# Mutating an antibody Fv against Liberibacter lam_914

The target is the UPF0235 protein lam_914 from Liberibacter, possibly a single domain of it: MFIIDVQIISNAKRSGLVSLKILQNSSVYIKIKVNSPPEKGKANQEMIKMLSKILSVKKSSIKIISGERISSKKLHIDANKKDLMEILEQQI

The starting Fv, with its heavy (HC) and light (LC) chains each numbered sequentially: VH: EVQLVQSGAEVKKPGASVKVSCEASGYTITDYDTNWVRQATGQGPEWMGWMNLDTGVKGYAQKFQGRVTLTGDTSISTAYMELSSLRSEDTAVYYCAREAPGPDAGVYQLIDLWGRGTLVTVSS VL: DIVMTQSPSILSASVGDRVTITCRASQTIKSLLAWYQQKPAEAPKLLIYKASNLQSGVPSRFSGSGSGTEFTLTISSLQPDDFGIYYCQQKYTEPGNFGQGTKVEIK

Modelled complex:
Amino acid sequence: MFIIDVQIISNAKRSGLVSLKILQNSSVYIKIKVNSPPEKGKANQEMIKMLSKILSVKKSSIKIISGERISSKKLHIDANKKDLMEILEQQI
Amino acid sequence: EVQLVQSGAEVKKPGASVKVSCEASGYTITDYDTNWVRQATGQGPEWMGWMNLDTGVKGYAQKFQGRVTLTGDTSISTAYMELSSLRSEDTAVYYCAREAPGPDAGVYQLIDLWGRGTLVTVSS
Amino acid sequence: DIVMTQSPSILSASVGDRVTITCRASQTIKSLLAWYQQKPAEAPKLLIYKASNLQSGVPSRFSGSGSGTEFTLTISSLQPDDFGIYYCQQKYTEPGNFGQGTKVEIK
């Protein structure tokens, strides 16, 4: 089980991963800019699509486990933690 | 002008608490992470923790876990740090600092703005 | 926690000297290191981020290098304004620890 904390910044001109922090418990906190507005889950859909591509996992492997309707979210990613951490650390 | 304005110096007795304020001026406080760093005389800075006032996400250095509380009031653009159960070794200058994404396309953060500091003296 | 160790603790130098300050991390921090300058009674000021990138407004005589566990800050020609205390900080993982500092003083 790999859980990450995400802040979505919606309605951004430029999309992408813009910040990554490695926390004391070795989990991660990331900030993601998306072009989509926050309404009707559009920002969430863009975030999931972007993370699926960055992490090389299926969209269905990424679940929002809290924060569905707010900018601060917790995600569960059903994939190998070591593999995901290696990919994330290459971003920094 | 972009700056962080901190509350004034404090003198406290052991066992008391202190709450230091940090007002963001010239920028939107919710767009950045606010860090807290202290520095005792003749020593290096010591990172205490951080908070994003938009999301409420925060982290504390383990040394301060249980004694430090970070909060904020976005309506007045102000972050707060409260340290409880004060001891003489907590005597230090306490800084707030803004942490922002770097100017490049990379994924990293830097501390680009510091308050002037708040001296907290703990003595019997 | 990652321990940051600076050397030397005190560096005596003259105006015009080339000075080098070293920062060592107890484990890899990749290139996620910042350098700060602190003058008496002032807050730290960011000089270098991500090991080698010069912050806007910082004179070009300052430079940084290194990756992994070994990092250096170099001042190519020391100026009167450069006397003070220098700190490194790792930005790789929480807690973002600082070094204990290097004081650069007049010889």

All structures and effects here are computed rather than measured, with each outcome resting on a model's assessment of the predicted interface.

1. Do HC D33I, LC K30F and LC K50G give better predicted affinity than the starting design has? Result: No, far poorer. HC Asp33 originally forms salt bridges with target Lys21 and Lys31, LC Lys30 hydrogen-bonds to the backbone of target Glu89, and LC Lys50 has no consistent partner. The mutant cannot be placed reliably. Lost polar contacts are a likely cause, though no single mutation can be blamed.

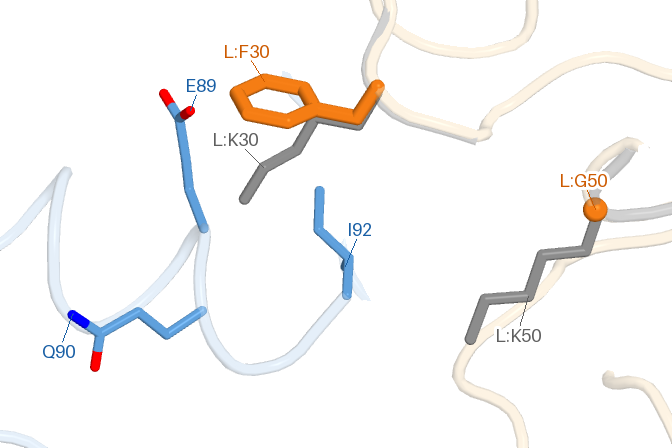
LC K30F and K50G are overlaid on the earlier pose near target Glu89, Gln90 and Ile92, with old side chains gray, new ones orange and target residues blue. These views use one predicted model apiece and draw its polar contacts as dashes; some don't hold up in repeat predictions, and the text doesn't count them.

2. Does HC E99L strengthen predicted binding? Result: No, binding weakens. HC Glu99 forms a salt bridge with target Lys21, which leucine only grazes. The bridge from HC Asp33 to target Lys31 also disappears, suggesting that the two acids work together to hold these lysines.

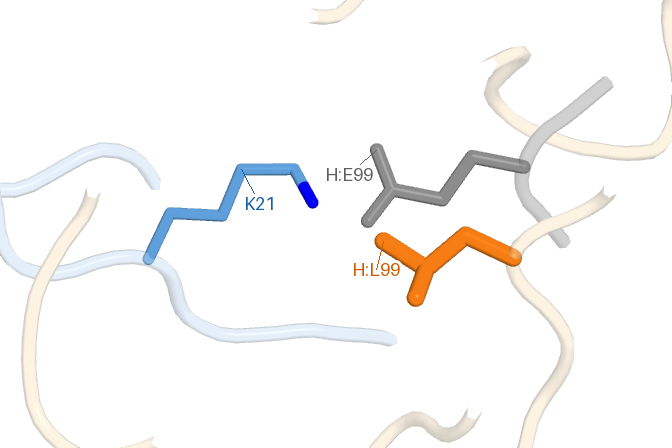
HC E99L is shown beside target Lys21.

3. Is the mutant with HC D54E, HC P101L and LC L32F predicted to bind worse than the working design? Result: Yes, far worse. Beforehand, HC Asp54 hydrogen-bonds to target Gln7, HC Pro101 brushes target Val18, and LC Leu32 rests against target Ile92. All three replacements are larger, so crowding is plausible, but there is no dependable pose to confirm it.

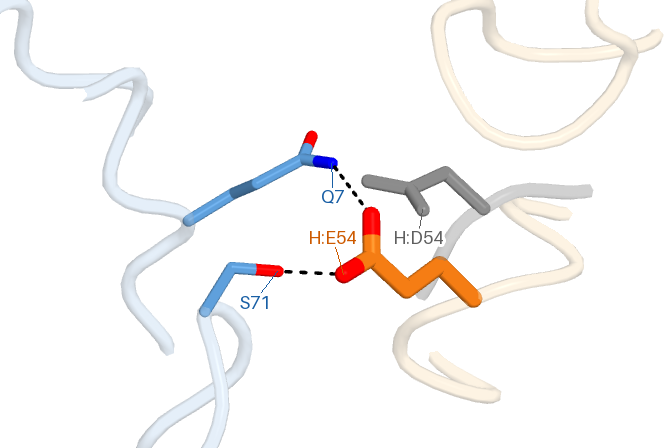
HC D54E is shown with target Gln7 and Ser71.

4. True or false: HC Y108R would boost predicted affinity. Result: False; affinity goes down. HC Tyr108 only skims target Val18. Arginine instead lies against target Ile92, which LC Lys30 stops touching. A long, charged side chain may be a poor neighbor for this hydrophobic spot.

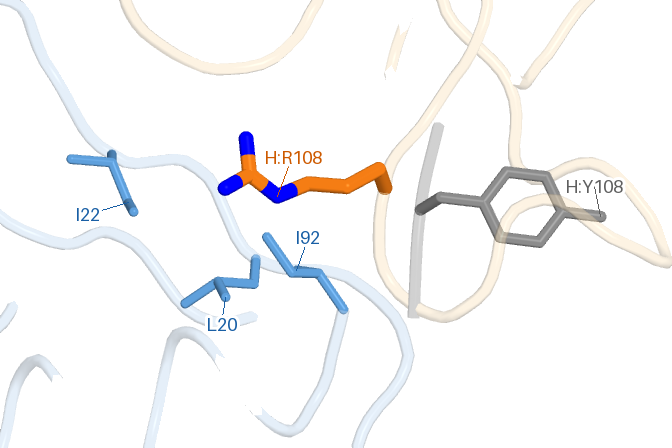
HC Y108R is shown with target Leu20, Ile22 and Ile92.

5. Do HC N52G, HC P101I and LC P95L give better predicted affinity than the working design has? Result: Yes, better, and this mutant becomes the working design. HC Ile101 packs against target Val18, which proline hardly reaches. LC Leu95 keeps the contact with target Gln24, while HC Gly52 gives up faint contacts with target Gln7, Tyr29 and Lys31. The pose shifts, and HC Asp54 gains a salt bridge to target Lys31. Better hydrophobic packing may contribute, but the gain belongs to the set.

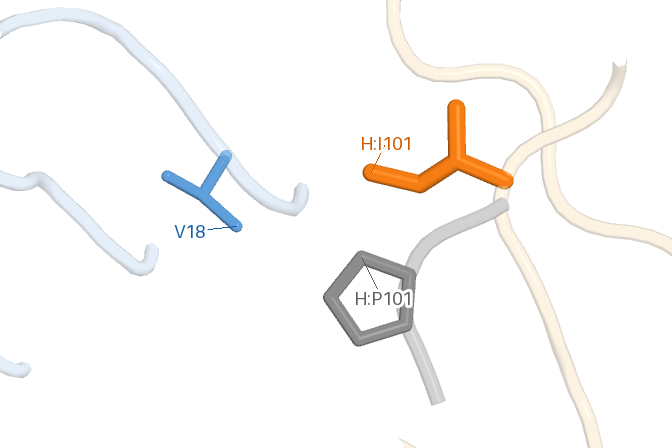
HC P101I is shown beside target Val18.

6. Does HC T55V strengthen predicted binding? Result: Yes, it does, and the mutation is kept. Valine replaces threonine's hydroxyl with a methyl group and sits against target Ser72 instead of Gln7. The pose shifts again, adding hydrogen bonds from the HC Thr30 backbone to target Gln7 and from HC Asp54 to target Ser71, although HC Asp54 loses its new salt bridge. The benefit may come from this resettling as much as from valine itself.

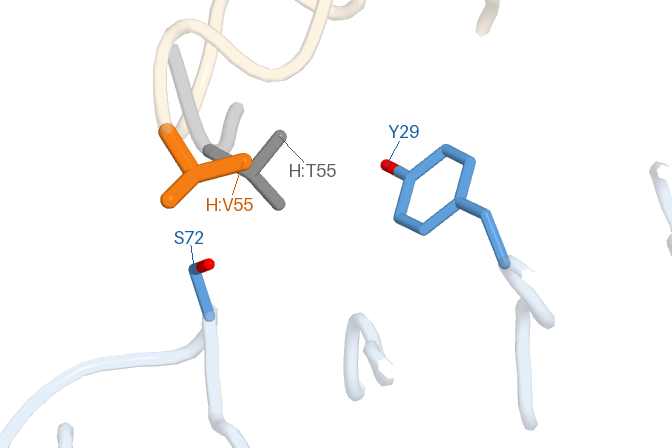
HC T55V is shown with target Tyr29 and Ser72, the old binder overlaid on the new pose.

7. Is the HC W50I mutant predicted to bind worse than the working design? Result: Yes, much worse. HC Trp50 lies against target Lys21 and Tyr29, and with isoleucine no trustworthy pose emerges. A small branched side chain probably cannot replace the broad ring that covers both residues.

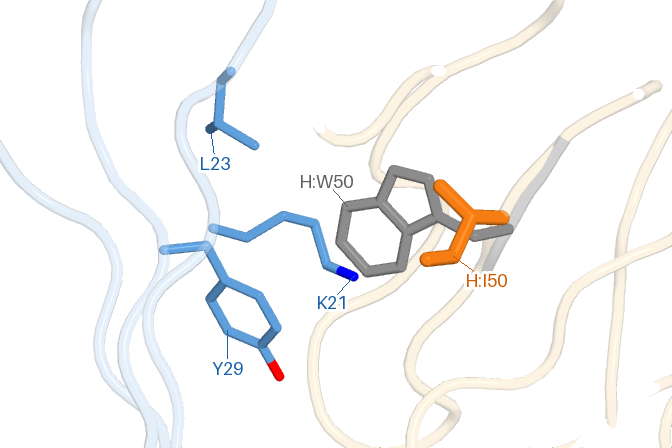
HC W50I is overlaid on the earlier pose with target Lys21, Leu23 and Tyr29.

8. True or false: HC G52N would boost predicted affinity. Result: True, affinity goes up, and the original asparagine returns to the working design. Glycine has no steady contact, whereas HC Asn52 now packs against target Tyr29 and hydrogen-bonds to it. Hydrogen bonds also form between HC Gln109 and target Lys31, and between the backbones of HC Tyr108 and target Val18. Mutant 5 may therefore improve despite its glycine.

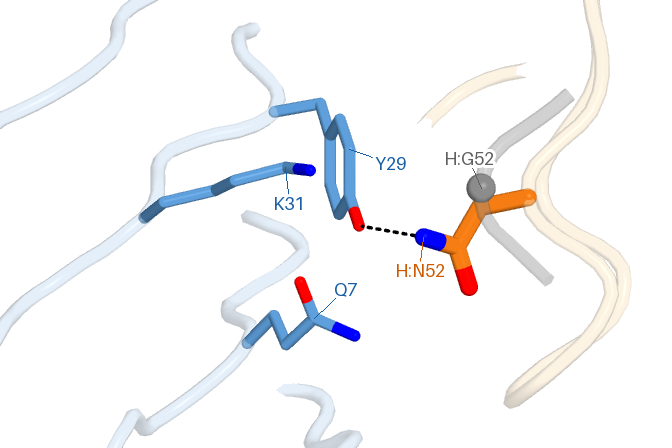
HC G52N is shown with target Gln7, Tyr29 and Lys31.

9. Does HC G106M give better predicted affinity than the working design has? Result: No, about equal, so glycine stays. Glycine grazes target Arg14, Leu17 and Val18, and methionine grazes only the last two. The added side chain apparently finds no pocket to fill.

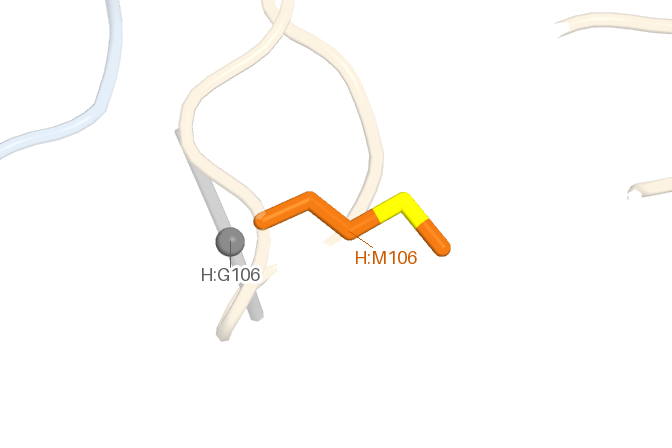
HC G106M is shown with no target residue near enough to draw.

10. Does LC K30M strengthen predicted binding? Result: No, binding gets weaker. LC Lys30 donates a hydrogen bond to the backbone of target Glu89. Methionine cannot, and settles against target Ile92, which LC Tyr92 stops touching. The new packing seems not to repay these losses.

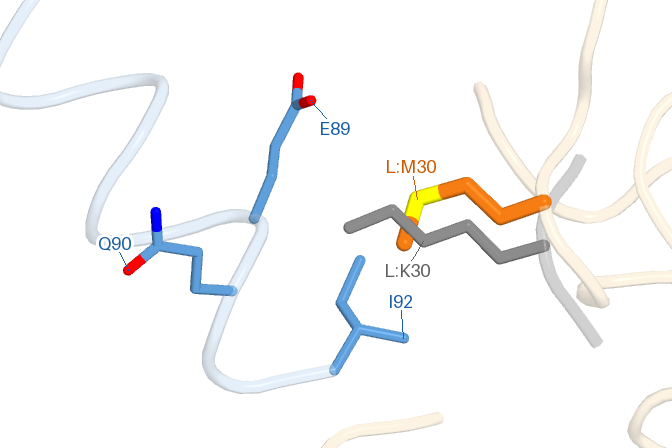
LC K30M is shown with target Glu89, Gln90 and Ile92.

11. Is the mutant with HC G102I, LC T93F and LC E94A predicted to bind worse than the working design? Result: Yes, worse. HC Ile102 loses glycine's faint contact with target Arg14. LC Phe93 packs against target Ile22, Glu89 and Ile92, where threonine only brushes Ile22. However, LC Glu94's hydrogen bonds to target Ile22 and Gln24 and its packing against Leu23 and Gln24 vanish, leaving alanine against target Lys21. That loss plausibly outweighs the added packing, though the effects are not separated.

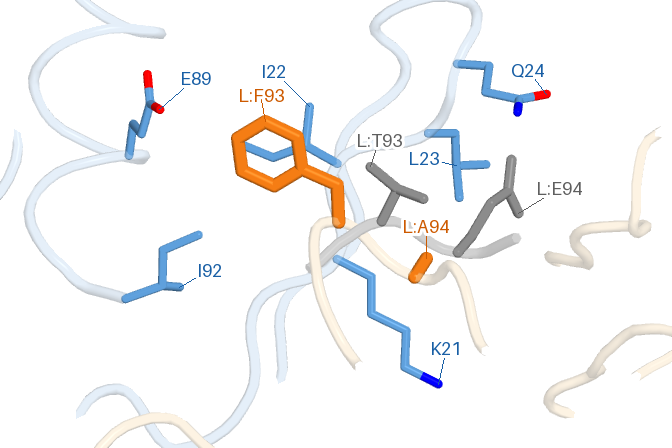
LC E94A and T93F are shown with target Lys21 through Gln24, Glu89 and Ile92.

12. True or false: HC G106D would boost predicted affinity. Result: False; affinity stays level, and glycine is retained. Aspartate scarcely reaches target Val18 and forms no salt bridge with Arg14, which glycine grazes. As with methionine, the position appears tolerant because it engages so little.

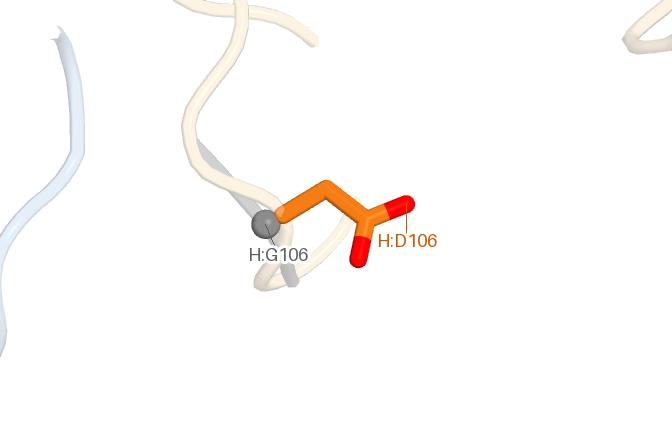
HC G106D is shown with no target residue near enough to draw.

13. Does HC V107D give better predicted affinity than the working design has? Result: No, poorer. HC Val107 nestles between the target strand from Leu17 to Leu20 and the target's last residues, Gln91 and Ile92. Aspartate keeps none of these contacts, probably because burying a charge in this largely hydrophobic patch is costly.

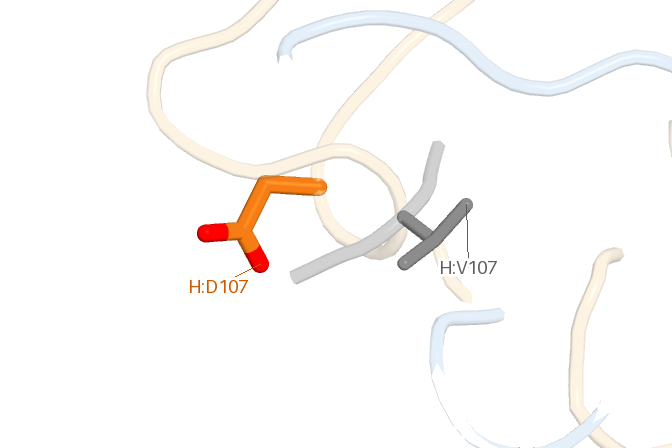
HC V107D is shown with the old binder overlaid on the new pose and no target residue near enough to draw.

14. Does HC D33G strengthen predicted binding? Result: No, binding gets far weaker. Glycine removes the carboxylate that bridges target Lys21 and Lys31, and the model finds no convincing pose. This single mutation points to HC Asp33 as an anchor.

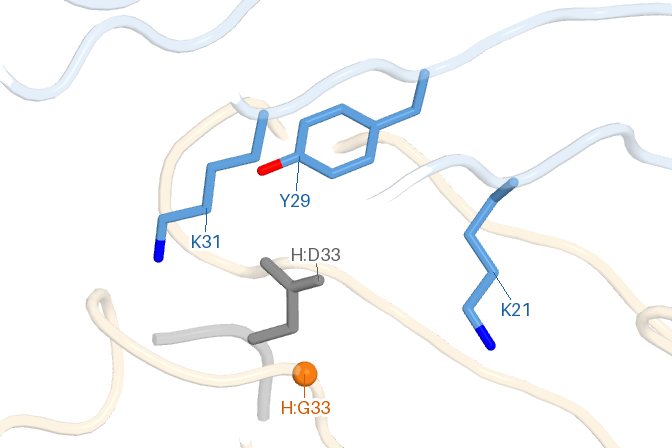
HC D33G is shown with target Lys21, Tyr29 and Lys31.

15. Is the mutant with HC G102F, HC Y108A and LC L32A predicted to bind worse than the working design? Result: No, they are comparable, and the mutations are not kept. HC Phe102 skims target Val18 and Lys33 instead of Arg14, HC Ala108 loses the backbone hydrogen bond to target Val18, and LC Ala32 nearly lets go of target Ile92. New contacts from HC Asp31 to target Ile9 and Lys31 may compensate, but the contacts do not clearly explain the tie.

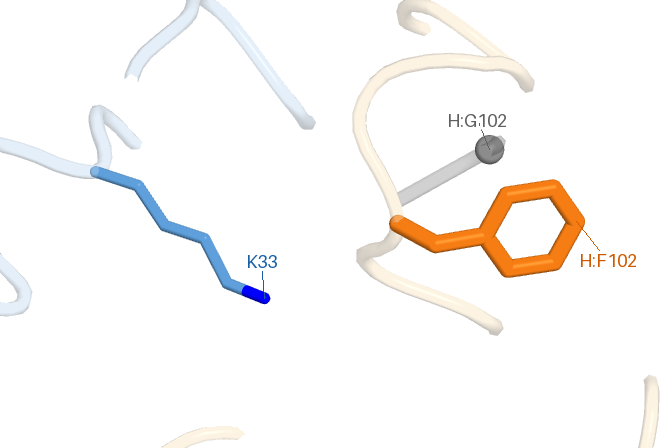
HC G102F is shown with target Lys33, the old binder overlaid on the new pose.

16. True or false: HC D33N would boost predicted affinity. Result: False; affinity falls sharply. Asparagine has nearly the shape of aspartate but no charge. The salt bridges to target Lys21 and Lys31 disappear, and in a different pose HC Asn33 hydrogen-bonds to the backbone of target Val18. Together with the glycine mutant, this suggests that the charge is what matters.

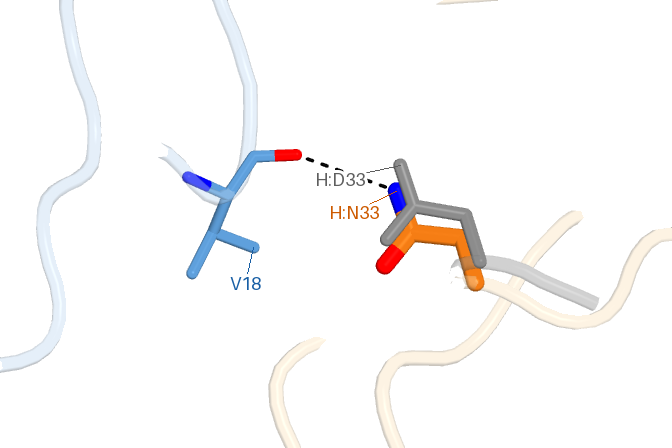
HC D33N is shown with target Val18, the old binder overlaid on the new pose.

17. Does HC V107I give better predicted affinity than the working design has? Result: No, about equal, so valine stays. Isoleucine keeps all of valine's partners except target Leu20. Unlike aspartate, it preserves the hydrophobic character that this patch seems to need, but its extra carbon brings no evident benefit.

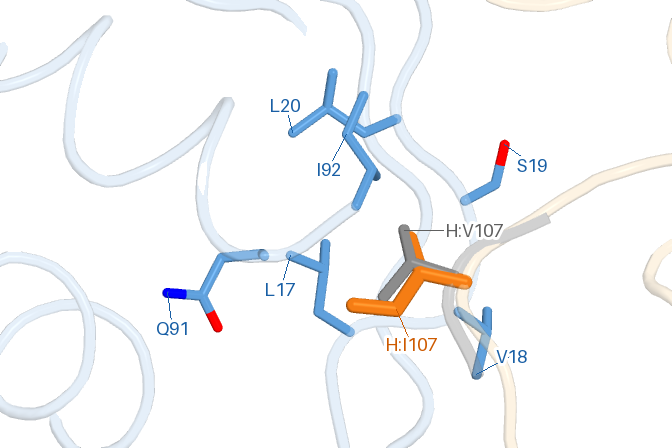
HC V107I is shown with target Leu17 through Leu20, Gln91 and Ile92.

The best design is mutant 8, which differs from the start by HC T55V, HC P101I and LC P95L and is predicted to bind far better: VH: EVQLVQSGAEVKKPGASVKVSCEASGYTITDYDTNWVRQATGQGPEWMGWMNLDVGVKGYAQKFQGRVTLTGDTSISTAYMELSSLRSEDTAVYYCAREAIGPDAGVYQLIDLWGRGTLVTVSS VL: DIVMTQSPSILSASVGDRVTITCRASQTIKSLLAWYQQKPAEAPKLLIYKASNLQSGVPSRFSGSGSGTEFTLTISSLQPDDFGIYYCQQKYTELGNFGQGTKVEIK

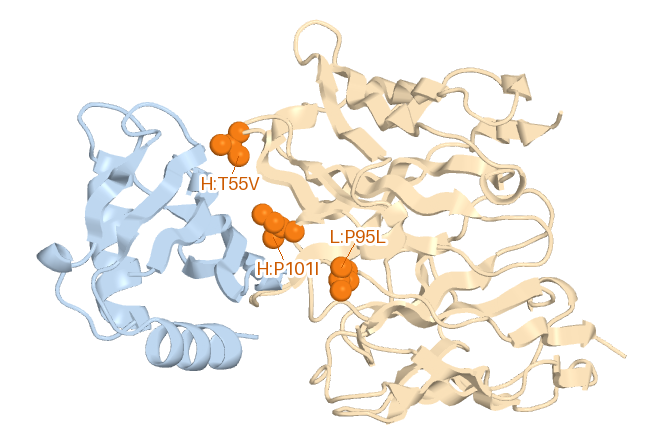
The final complex has the target in pale blue, the binder in pale orange and the side chains that differ from the start as orange spheres.

The predictions favor acids at HC 33 and HC 99, both pairing with target Lys21 and the first also with Lys31. Beside them, they favor tryptophan at HC 50 and asparagine at HC 52 against target Tyr29, and valine at HC 55 against target Ser72. The patch around target Leu17 and Ile92 suits valine or isoleucine at HC 107, and the backbone of target Glu89 suits a hydrogen-bond donor such as LC Lys30. HC Ile101, LC Glu94 and LC Leu95 look worth keeping, although their support comes only from combined mutations.

The predictions disfavor neutralizing either HC acid, shrinking HC Trp50, placing aspartate at HC 107 or arginine at HC 108, and trading LC hydrogen bonds for hydrophobic bulk. HC 106 tolerates both methionine and aspartate, with no expected gain.